Target, a carph-isopro domain-containing protein from Paracoccus: MTYAHRIIQKFGGVRAAAAACRKAPSTVQGWKDRGSIPDAEKPLVLAAAIRNGIAISRDDFWPIDSTTSEDAA

Starting nanobody (VHH), numbered sequentially along the chain: EVKLVESGGGLVQPGGSLRLSCAASGSSSRILVMGWYRQTPGKQRDLVADIDRDGTTTYGDSVKGRFTISRDNTKNTVYLQMNSLKPEDTAVYYCYGVDYRITQYWGQGTQVTVSS

Predicted structure:
């Protein structure tokens, strides 16, 4: 399970994550399908988690088996 | 290092108004989301309002229509205009921010007391 999928599940699925992050469901579905969240969106997703009492930290935004940053290069 | 400095708290009558300010210093141009949470003793911290760099706002249900959040990106400052204040608005109000590096920052809190 990718980090993006895991984060989306913590919100309660694509529609719940989209509502919390103020994004279209198709945008969040794209994150789930690719297994990644754009770097520019990660702080906004964390802010949404804080609003909703969801236990997400900075470390949740990286692959489990990798310490390499996934920059939007 | 980023520091959040709050001001504007105090004692006010029910139905009155207050304006809170929070200024971010240091590398503050990197803060994407700024806002306010509040806490009463023995309870969890609750969202009051936040605002992103583009001006998109989120409000807690209990403050919608009474509070307005705004942001001055040139001063890296967030404001909370609180109108029609009620005794249940009494709390410590904490400024918070999230930067590009996904780092959370919290102010030390300012007391707001609404008392007849």
């Amino acid at each position: 399970m990718t980090y993006a999928h895991r984060i989306i599940q913590k919100f309660g699925g694509v529609r719940a994550a989209a509502a919390a992050c103020r994004k279209a469901p198709s945008t969040v579905q794209g994150w789930k399908d690719r297994g990644s969240i754009p770097d520019a969106e990660k702080p906004l997703v964390l802010a949404a988690a804080i609003r909703n009492g969801i236990a997400i930290s900075r470390d949740d935004f990286w692959p489990i088996d990798s310490t390499t940053s996934e920059d939007a290069a | 290092e980023v520091k959040l400095v709050e001001s504007g708290g105090g004692l006010v009558q029910p139905g009155g108004s207050l304006r809170l300010s929070c200024a971010a210093s240091g590398s503050s141009s990197r803060i994407l989301v700024m806002g306010w949470y509040r806490q009463t003793p023995g309870k969890q911290r609750d969202l009051v309002a936040d605002i992103d760099r583009d001006g998109t706002t989120t409000y807690g249900d209990s403050v919608k229509g009474r509070f307005t959040i705004s942001r001055d990106n040139t001063k890296n400052t967030v404001y909370l205009q609180m109108n029609s204040l009620k005794p249940e608005d009494t709390a410590v109000y904490y400024c918070y921010g999230v930067d590009y590096r996904i780092t959370q920052y919290w102010g030390q809190g300012t007391q707001v007391t609404v008392s007849s």

All structures and binding effects here are computed rather than measured.

## Variant 1

With budget only for variants that improve binding, does p.Val98Ile + p.Thr103Tyr qualify?

Result: It qualifies; predicted binding goes up from the starting design. In the binder's CDR3, Val98 meets only target Pro43, while isoleucine, one carbon larger, also reaches the nonpolar Leu46 and Ala47. Tyr103 trades threonine's hydrogen bond to target Arg58 for packing, and binder Arg101 gains a backbone hydrogen bond to that arginine. Either mutation may contribute. Both enter the reference, the best design so far.

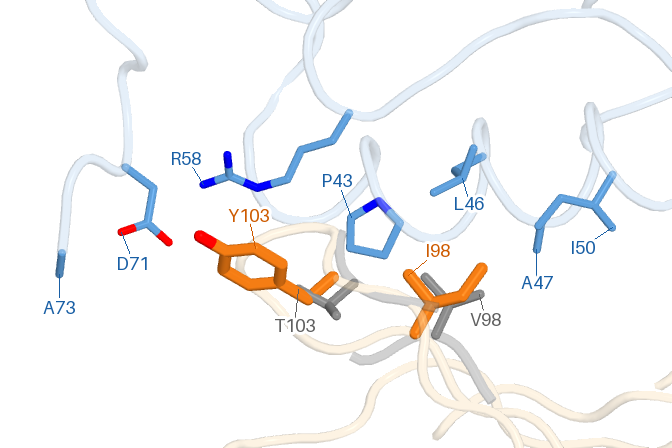
Mutations p.Val98Ile + p.Thr103Tyr near target Pro43, Leu46, Ala47 and Arg58, with old side chains gray, new ones orange and target residues blue. Throughout, dashed lines are the polar contacts of just the one model drawn; the text goes by what most predictions agree on, which may be fewer bonds.

## Variant 2

Is p.Asp52Asn + p.Thr58Lys + p.Tyr103Thr likely to gain or lose affinity?

Result: It is predicted to lose affinity. In CDR2, Asn52 settles against target Leu44, which aspartate only grazes. Lys58 keeps threonine's contact with target Arg51 but brings a positive charge near target Arg22, while Thr103 gives up most of the packing against target Arg58. Repulsion and lost packing are both plausible costs, and the reference stays.

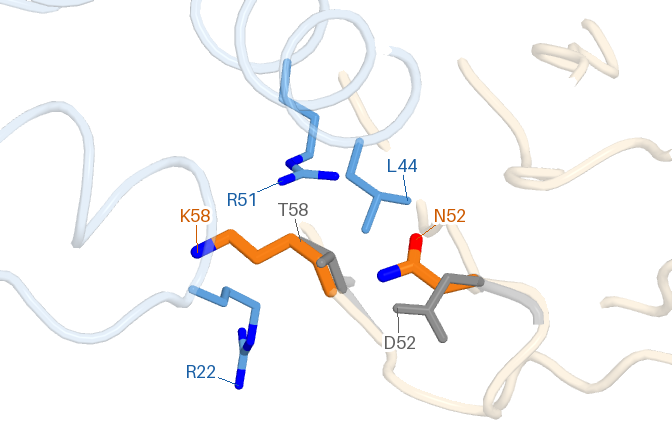
Mutations p.Thr58Lys + p.Asp52Asn with target Arg22, Leu44 and Arg51.

## Variant 3

Would p.Ile98Met + p.Tyr103Gln be a gain or a loss for binding?

Result: A large predicted loss. Flexible Met98 retains target Pro43 and Leu46 but misses Ala47, and Gln103 only brushes target Arg58, where tyrosine lay. New contacts from binder Asp50 to target Arg51 and binder Ile102 to target Pro43 apparently cannot compensate. Neither mutation is kept.

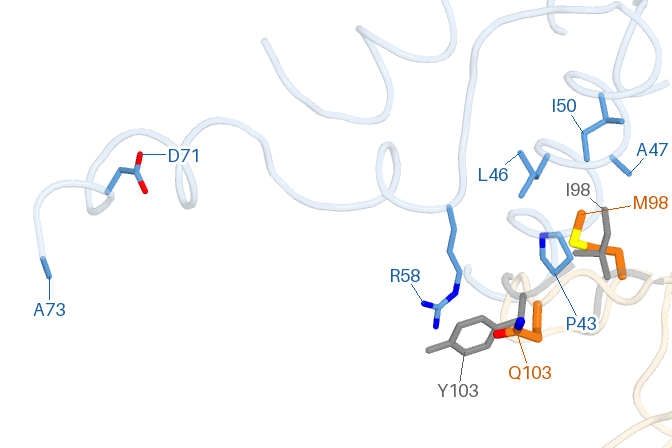
Mutations p.Ile98Met + p.Tyr103Gln with target Pro43, Leu46, Ala47 and Arg58.

## Variant 4

Does p.Thr58Asp + p.Ile98Tyr + p.Ile102Tyr earn a place in a budget reserved for better binding?

Result: It doesn't; predicted binding falls sharply. In the reference, Thr58 rests on target Arg51, Ile98 on the target helix around Leu46, and Ile102 among target Lys42, Leu46, Arg58, Phe61 and Trp62. The variant cannot be placed reliably, so its contacts are unknown. The tyrosines may be too bulky for these sites.

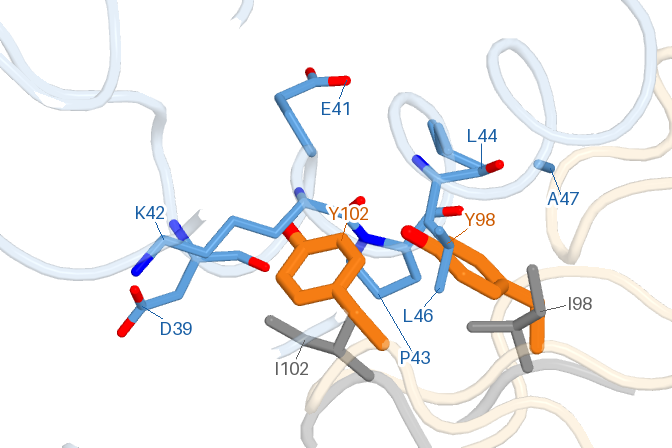
Mutations p.Ile102Tyr + p.Ile98Tyr laid onto the reference's pose, near target Lys42, Pro43, Leu46 and Ala47.

## Variant 5

Should we expect p.Thr58Trp + p.Ile98Leu to gain or lose affinity?

Result: It is expected to lose affinity. Trp58 adds target Cys21 and Arg22 to threonine's contact with Arg51. Leu98 touches the same residues as isoleucine, but binder Ile102 exchanges target Leu46 for Pro43. Leucine's different branching may disturb the CDR3 fit, although tryptophan could also be responsible. The reference stands.

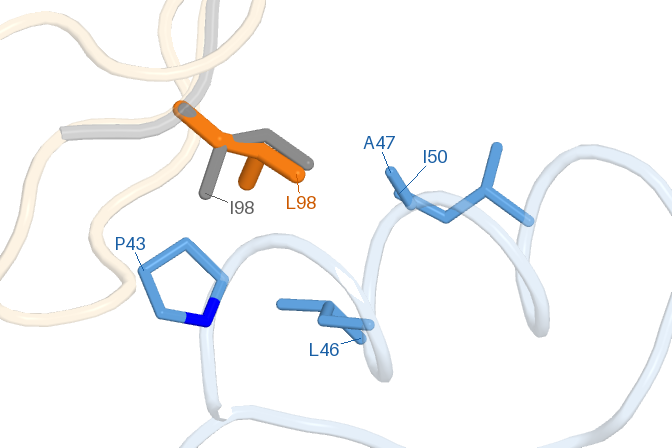
Mutation p.Ile98Leu with target Pro43, Leu46, Ala47 and Ile50.

## Variant 6

Is p.Leu32Phe + p.Ile98Met + p.Tyr103Thr a gain or a loss for binding?

Result: A large computed loss. Phe32 in CDR1 meets target Pro43 as leucine does, Met98 keeps isoleucine's partners this time, and binder Ile102 adds target Pro43. The visible cost is at Thr103, which scarcely reaches target Arg58. Shape at the other positions may matter too, since having the same neighbours does not guarantee the same fit.

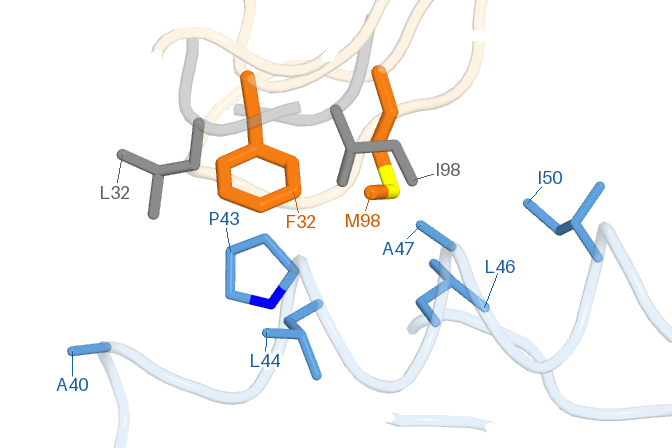
Mutations p.Ile98Met + p.Leu32Phe with target Pro43, Leu44, Leu46 and Ala47.

## Variant 7

If only improved binding justifies the expense, does p.Thr58Gln + p.Ile102Tyr + p.Gln104Phe qualify?

Result: It doesn't; predicted binding drops steeply. The mutations replace residues that contact target Arg51, the patch around Phe61, and Leu46 and Ile50, respectively. No dependable arrangement emerges for the new complex. Tyr102 also appears in variant 4, which makes crowding there a suspect, but neither variant isolates it.

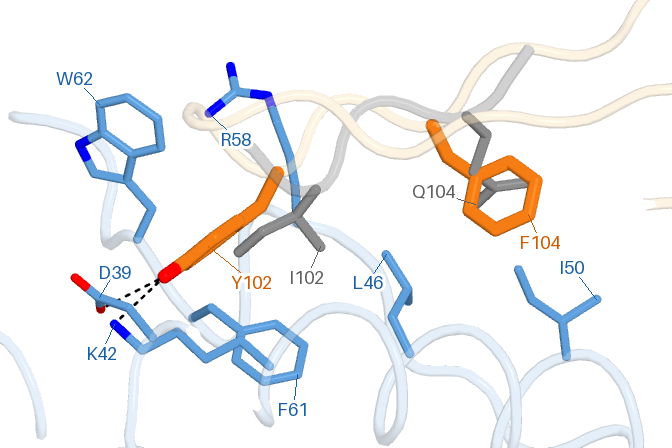
Mutations p.Ile102Tyr + p.Gln104Phe with target Leu46, Ile50, Arg58, Phe61 and Trp62.

## Variant 8

Is affinity likely to rise or fall with p.Asp50Tyr + p.Ile98Asn + p.Arg101Lys?

Result: It is predicted to fall a long way. The modelled placement is too uncertain to read contacts from, so chemistry is the only guide. Tyr50 cannot form aspartate's salt bridge to target Arg51, and polar Asn98 seems ill suited to isoleucine's nonpolar site. Lys101 preserves the charge, but whether the backbone bond to target Arg58 survives is unknown.

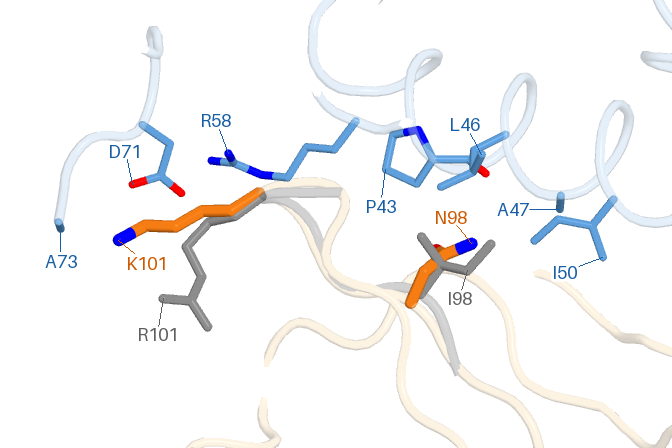
Mutations p.Ile98Asn + p.Arg101Lys laid onto the reference's pose, near target Pro43, Leu46, Ala47 and Arg58.

## Variant 9

Would binding gain or lose from p.Leu32Ser + p.Tyr100Phe + p.Ile102Val?

Result: A predicted gain. Ser32 keeps leucine's contact with target Pro43, and Phe100, peripheral like the tyrosine before it, skims target Asp39 and Pro43. Val102 holds all of isoleucine's partners and adds target Pro43, suggesting that a slightly smaller branched side chain seats well here. The credit cannot be divided, and all three mutations join the reference.

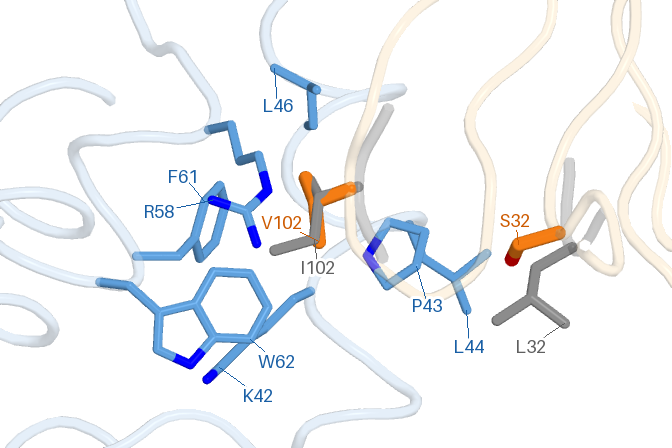
Mutations p.Ile102Val + p.Leu32Ser with target Lys42, Pro43, Leu46, Arg58, Phe61 and Trp62.

## Variant 10

Does p.Thr57Asp + p.Ile98Phe + p.Val102Ala make the cut as an improvement in binding?

Result: It doesn't; modelled binding goes far down. Ala102 retains target Pro43 and Arg58 but loses Lys42, Leu46, Phe61 and Trp62, probably leaving the site underfilled. Phe98 extends to target Ile50, which binder Gln104 stops contacting. In CDR2, Asp57 preserves the backbone hydrogen bond to target Arg22, and binder Thr56 gains contact with it.

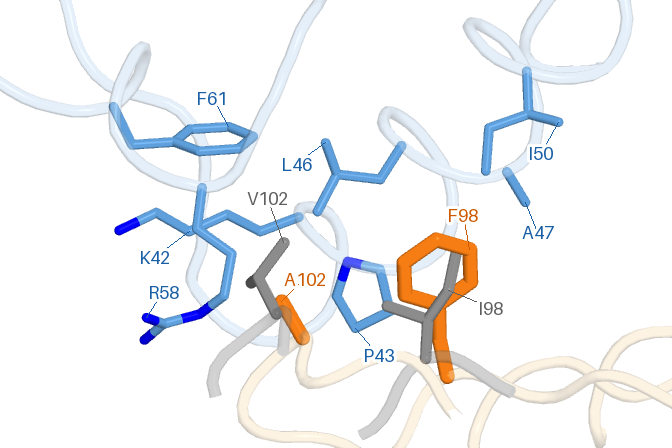
Mutations p.Val102Ala + p.Ile98Phe with target Pro43, Leu46, Ile50, Arg58 and Phe61.

## Variant 11

Is p.Thr58Val + p.Arg101Ser + p.Gln104Val likely to gain or lose affinity?

Result: Likely neither; predicted affinity roughly holds. Val58 swaps threonine's hydrogen bond to target Arg22 for packing and stays against target Arg51. Ser101 keeps the backbone bond to target Arg58, which evidently does not need the binder's arginine. Val104 only grazes target Leu46 and Ile50, whereas glutamine rests on Ile50. The reference is unchanged.

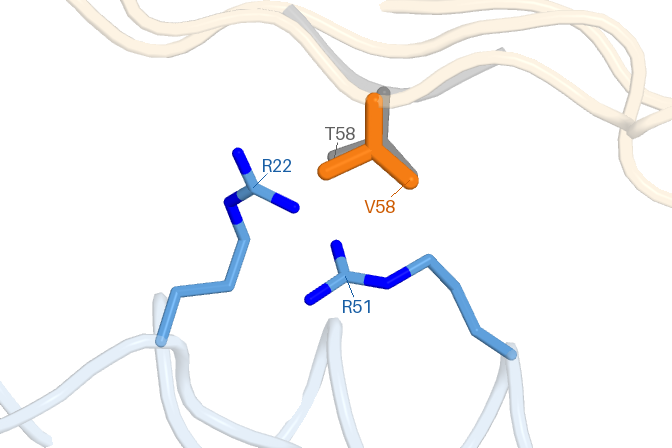
Mutation p.Thr58Val with target Arg22 and Arg51.

## Variant 12

Would p.Ser32Arg + p.Asp50Thr + p.Phe100Tyr be a gain or a loss for binding?

Result: A predicted loss. Arg32 keeps target Pro43, adds Leu44 and hydrogen-bonds to the Ala40 backbone, while binder Val33 also reaches Pro43. Position 100 stays marginal. However, neutral Thr50 gives up the salt bridge to target Arg51, which plausibly outweighs the new CDR1 contacts.

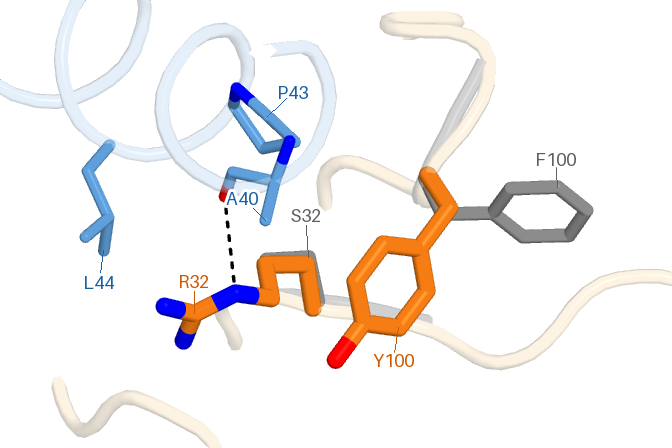
Mutations p.Ser32Arg + p.Phe100Tyr with target Ala40, Pro43 and Leu44.

## Variant 13

On a budget limited to better binders, does p.Arg30Ile + p.Thr58Val + p.Gln104Val qualify?

Result: It qualifies; predicted binding goes up. Val104 now lies against target Leu46 as well as Ile50, a nonpolar match. Val58 stays on target Arg51, though binder positions 57 and 58 both lose their hydrogen bonds to target Arg22.

Variant 11 has the same valines, so the difference points to adding Ile30, retaining Arg101, or both. Position 30 in CDR1 has no lasting target contact before or after, so the contacts leave its role unexplained. All three mutations enter the reference.

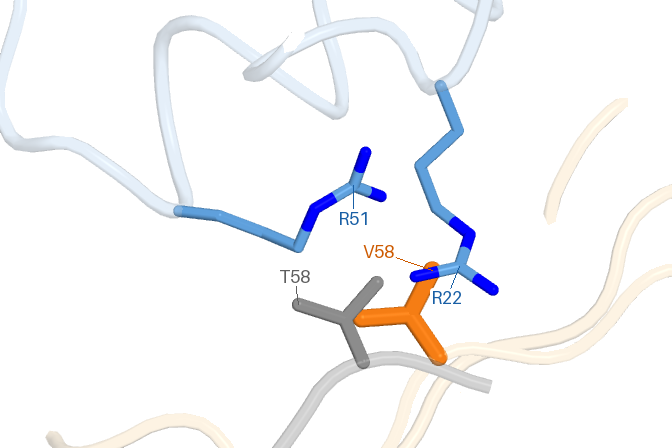
Mutation p.Thr58Val beside target Arg22 and Arg51.

## Variant 14

Should affinity rise or fall with p.Val33Ile + p.Asp99Trp + p.Phe100Leu?

Result: It is predicted to fall sharply. Ile33 in CDR1 meets target Leu44 and Ala47 just as valine does. Trp99 and Leu100, like their predecessors, only skim target Pro43, with leucine also brushing Asp39 and Ala40. These contacts do not explain the loss; an altered CDR3 shape is one possibility.

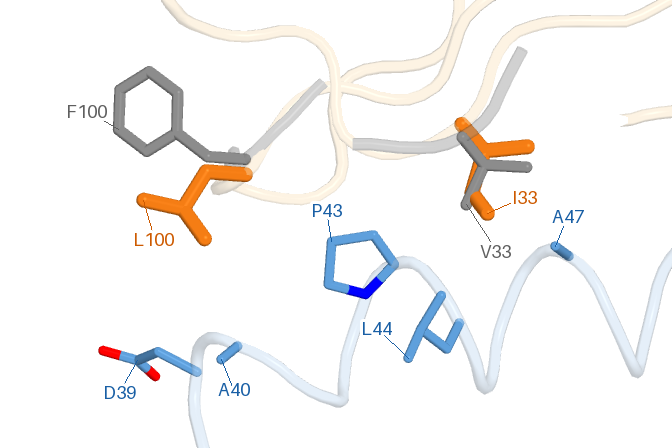
Mutations p.Val33Ile + p.Phe100Leu with target Asp39, Ala40, Pro43, Leu44 and Ala47.

## Variant 15

Is p.Ile98Leu + p.Asp99Trp a gain or a loss for binding?

Result: A large computed loss. Leu98 keeps target Pro43, Leu46 and Ala47, and position 99 still hardly meets Pro43, so again the contacts offer no explanation. Both mutations appear in earlier losing variants. Isoleucine's branching and the small, charged Asp99 may each help shape the loop.

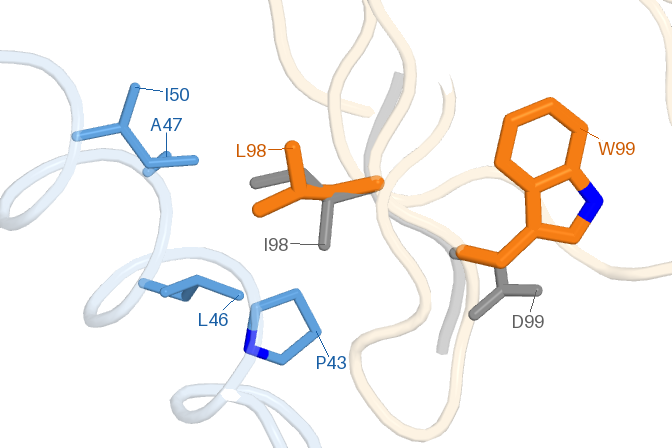
Mutations p.Ile98Leu + p.Asp99Trp with target Pro43, Leu46, Ala47 and Ile50.

## Variant 16

Is p.Thr57Trp + p.Tyr96Trp likely to gain or lose affinity?

Result: It is predicted to lose affinity. Trp57 restores the backbone hydrogen bond to target Arg22, which threonine now only grazes. At the base of CDR3, Trp96 presses on target Ala47 and Ile50, where tyrosine just brushes Ala47. The added contacts do not account for a loss, though accommodating the large rings may strain the fit. Neither is kept.

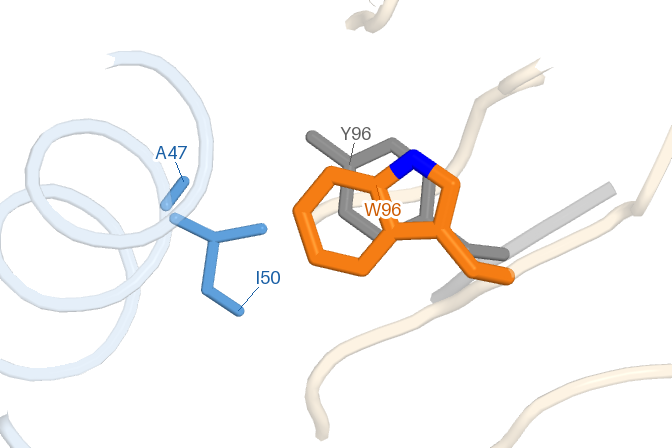
Mutation p.Tyr96Trp with target Ala47 and Ile50.

## What the target wants

The best design is variant 13, predicted to bind far better than the start. It carries p.Arg30Ile + p.Leu32Ser + p.Thr58Val + p.Val98Ile + p.Tyr100Phe + p.Ile102Val + p.Thr103Tyr + p.Gln104Val, and its interface is modelled with confidence.

Final sequence: EVKLVESGGGLVQPGGSLRLSCAASGSSSIISVMGWYRQTPGKQRDLVADIDRDGTTVYGDSVKGRFTISRDNTKNTVYLQMNSLKPEDTAVYYCYGIDFRVYVYWGQGTQVTVSS

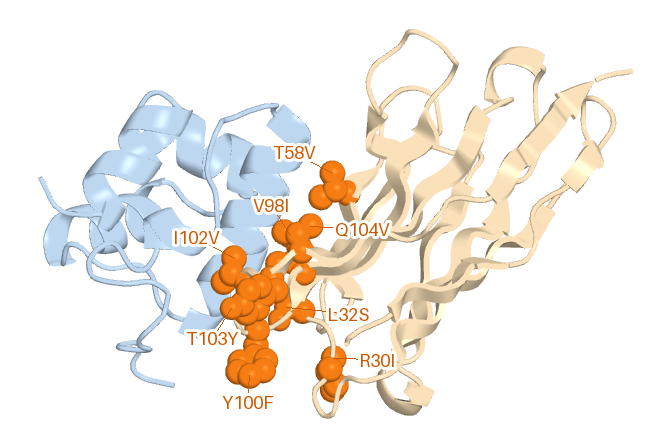
The final complex, with the target pale blue, the binder pale orange and side chains that differ from the start as orange spheres.

The predictions favor compact, branched, nonpolar side chains in CDR3: Ile98 on target Pro43, Leu46 and Ala47; Val102 among target Lys42, Pro43, Leu46, Arg58, Phe61 and Trp62; and, less decisively, Val104 on target Leu46 and Ile50. At target Arg58, they favor the ring of binder Tyr103 alongside a backbone hydrogen bond from position 101.

At target Arg51, they favor keeping the salt bridge from binder Asp50, flanked by Val58 and framework Leu47. Framework Tyr37, never varied, bonds to that arginine's backbone and touches target Ile50. Binder Ser32, Val33 and Asp52 together cover target Pro43, Leu44 and Ala47.

They disfavor variants that replace binder Ile98, Tyr103 or Asp50, or carry tyrosine or alanine at 102, lysine at 58, or tryptophan at 57, 58, 96 or 99. Because every mutation comes with others, these preferences are inferences, but together they favor a close fit over added bulk.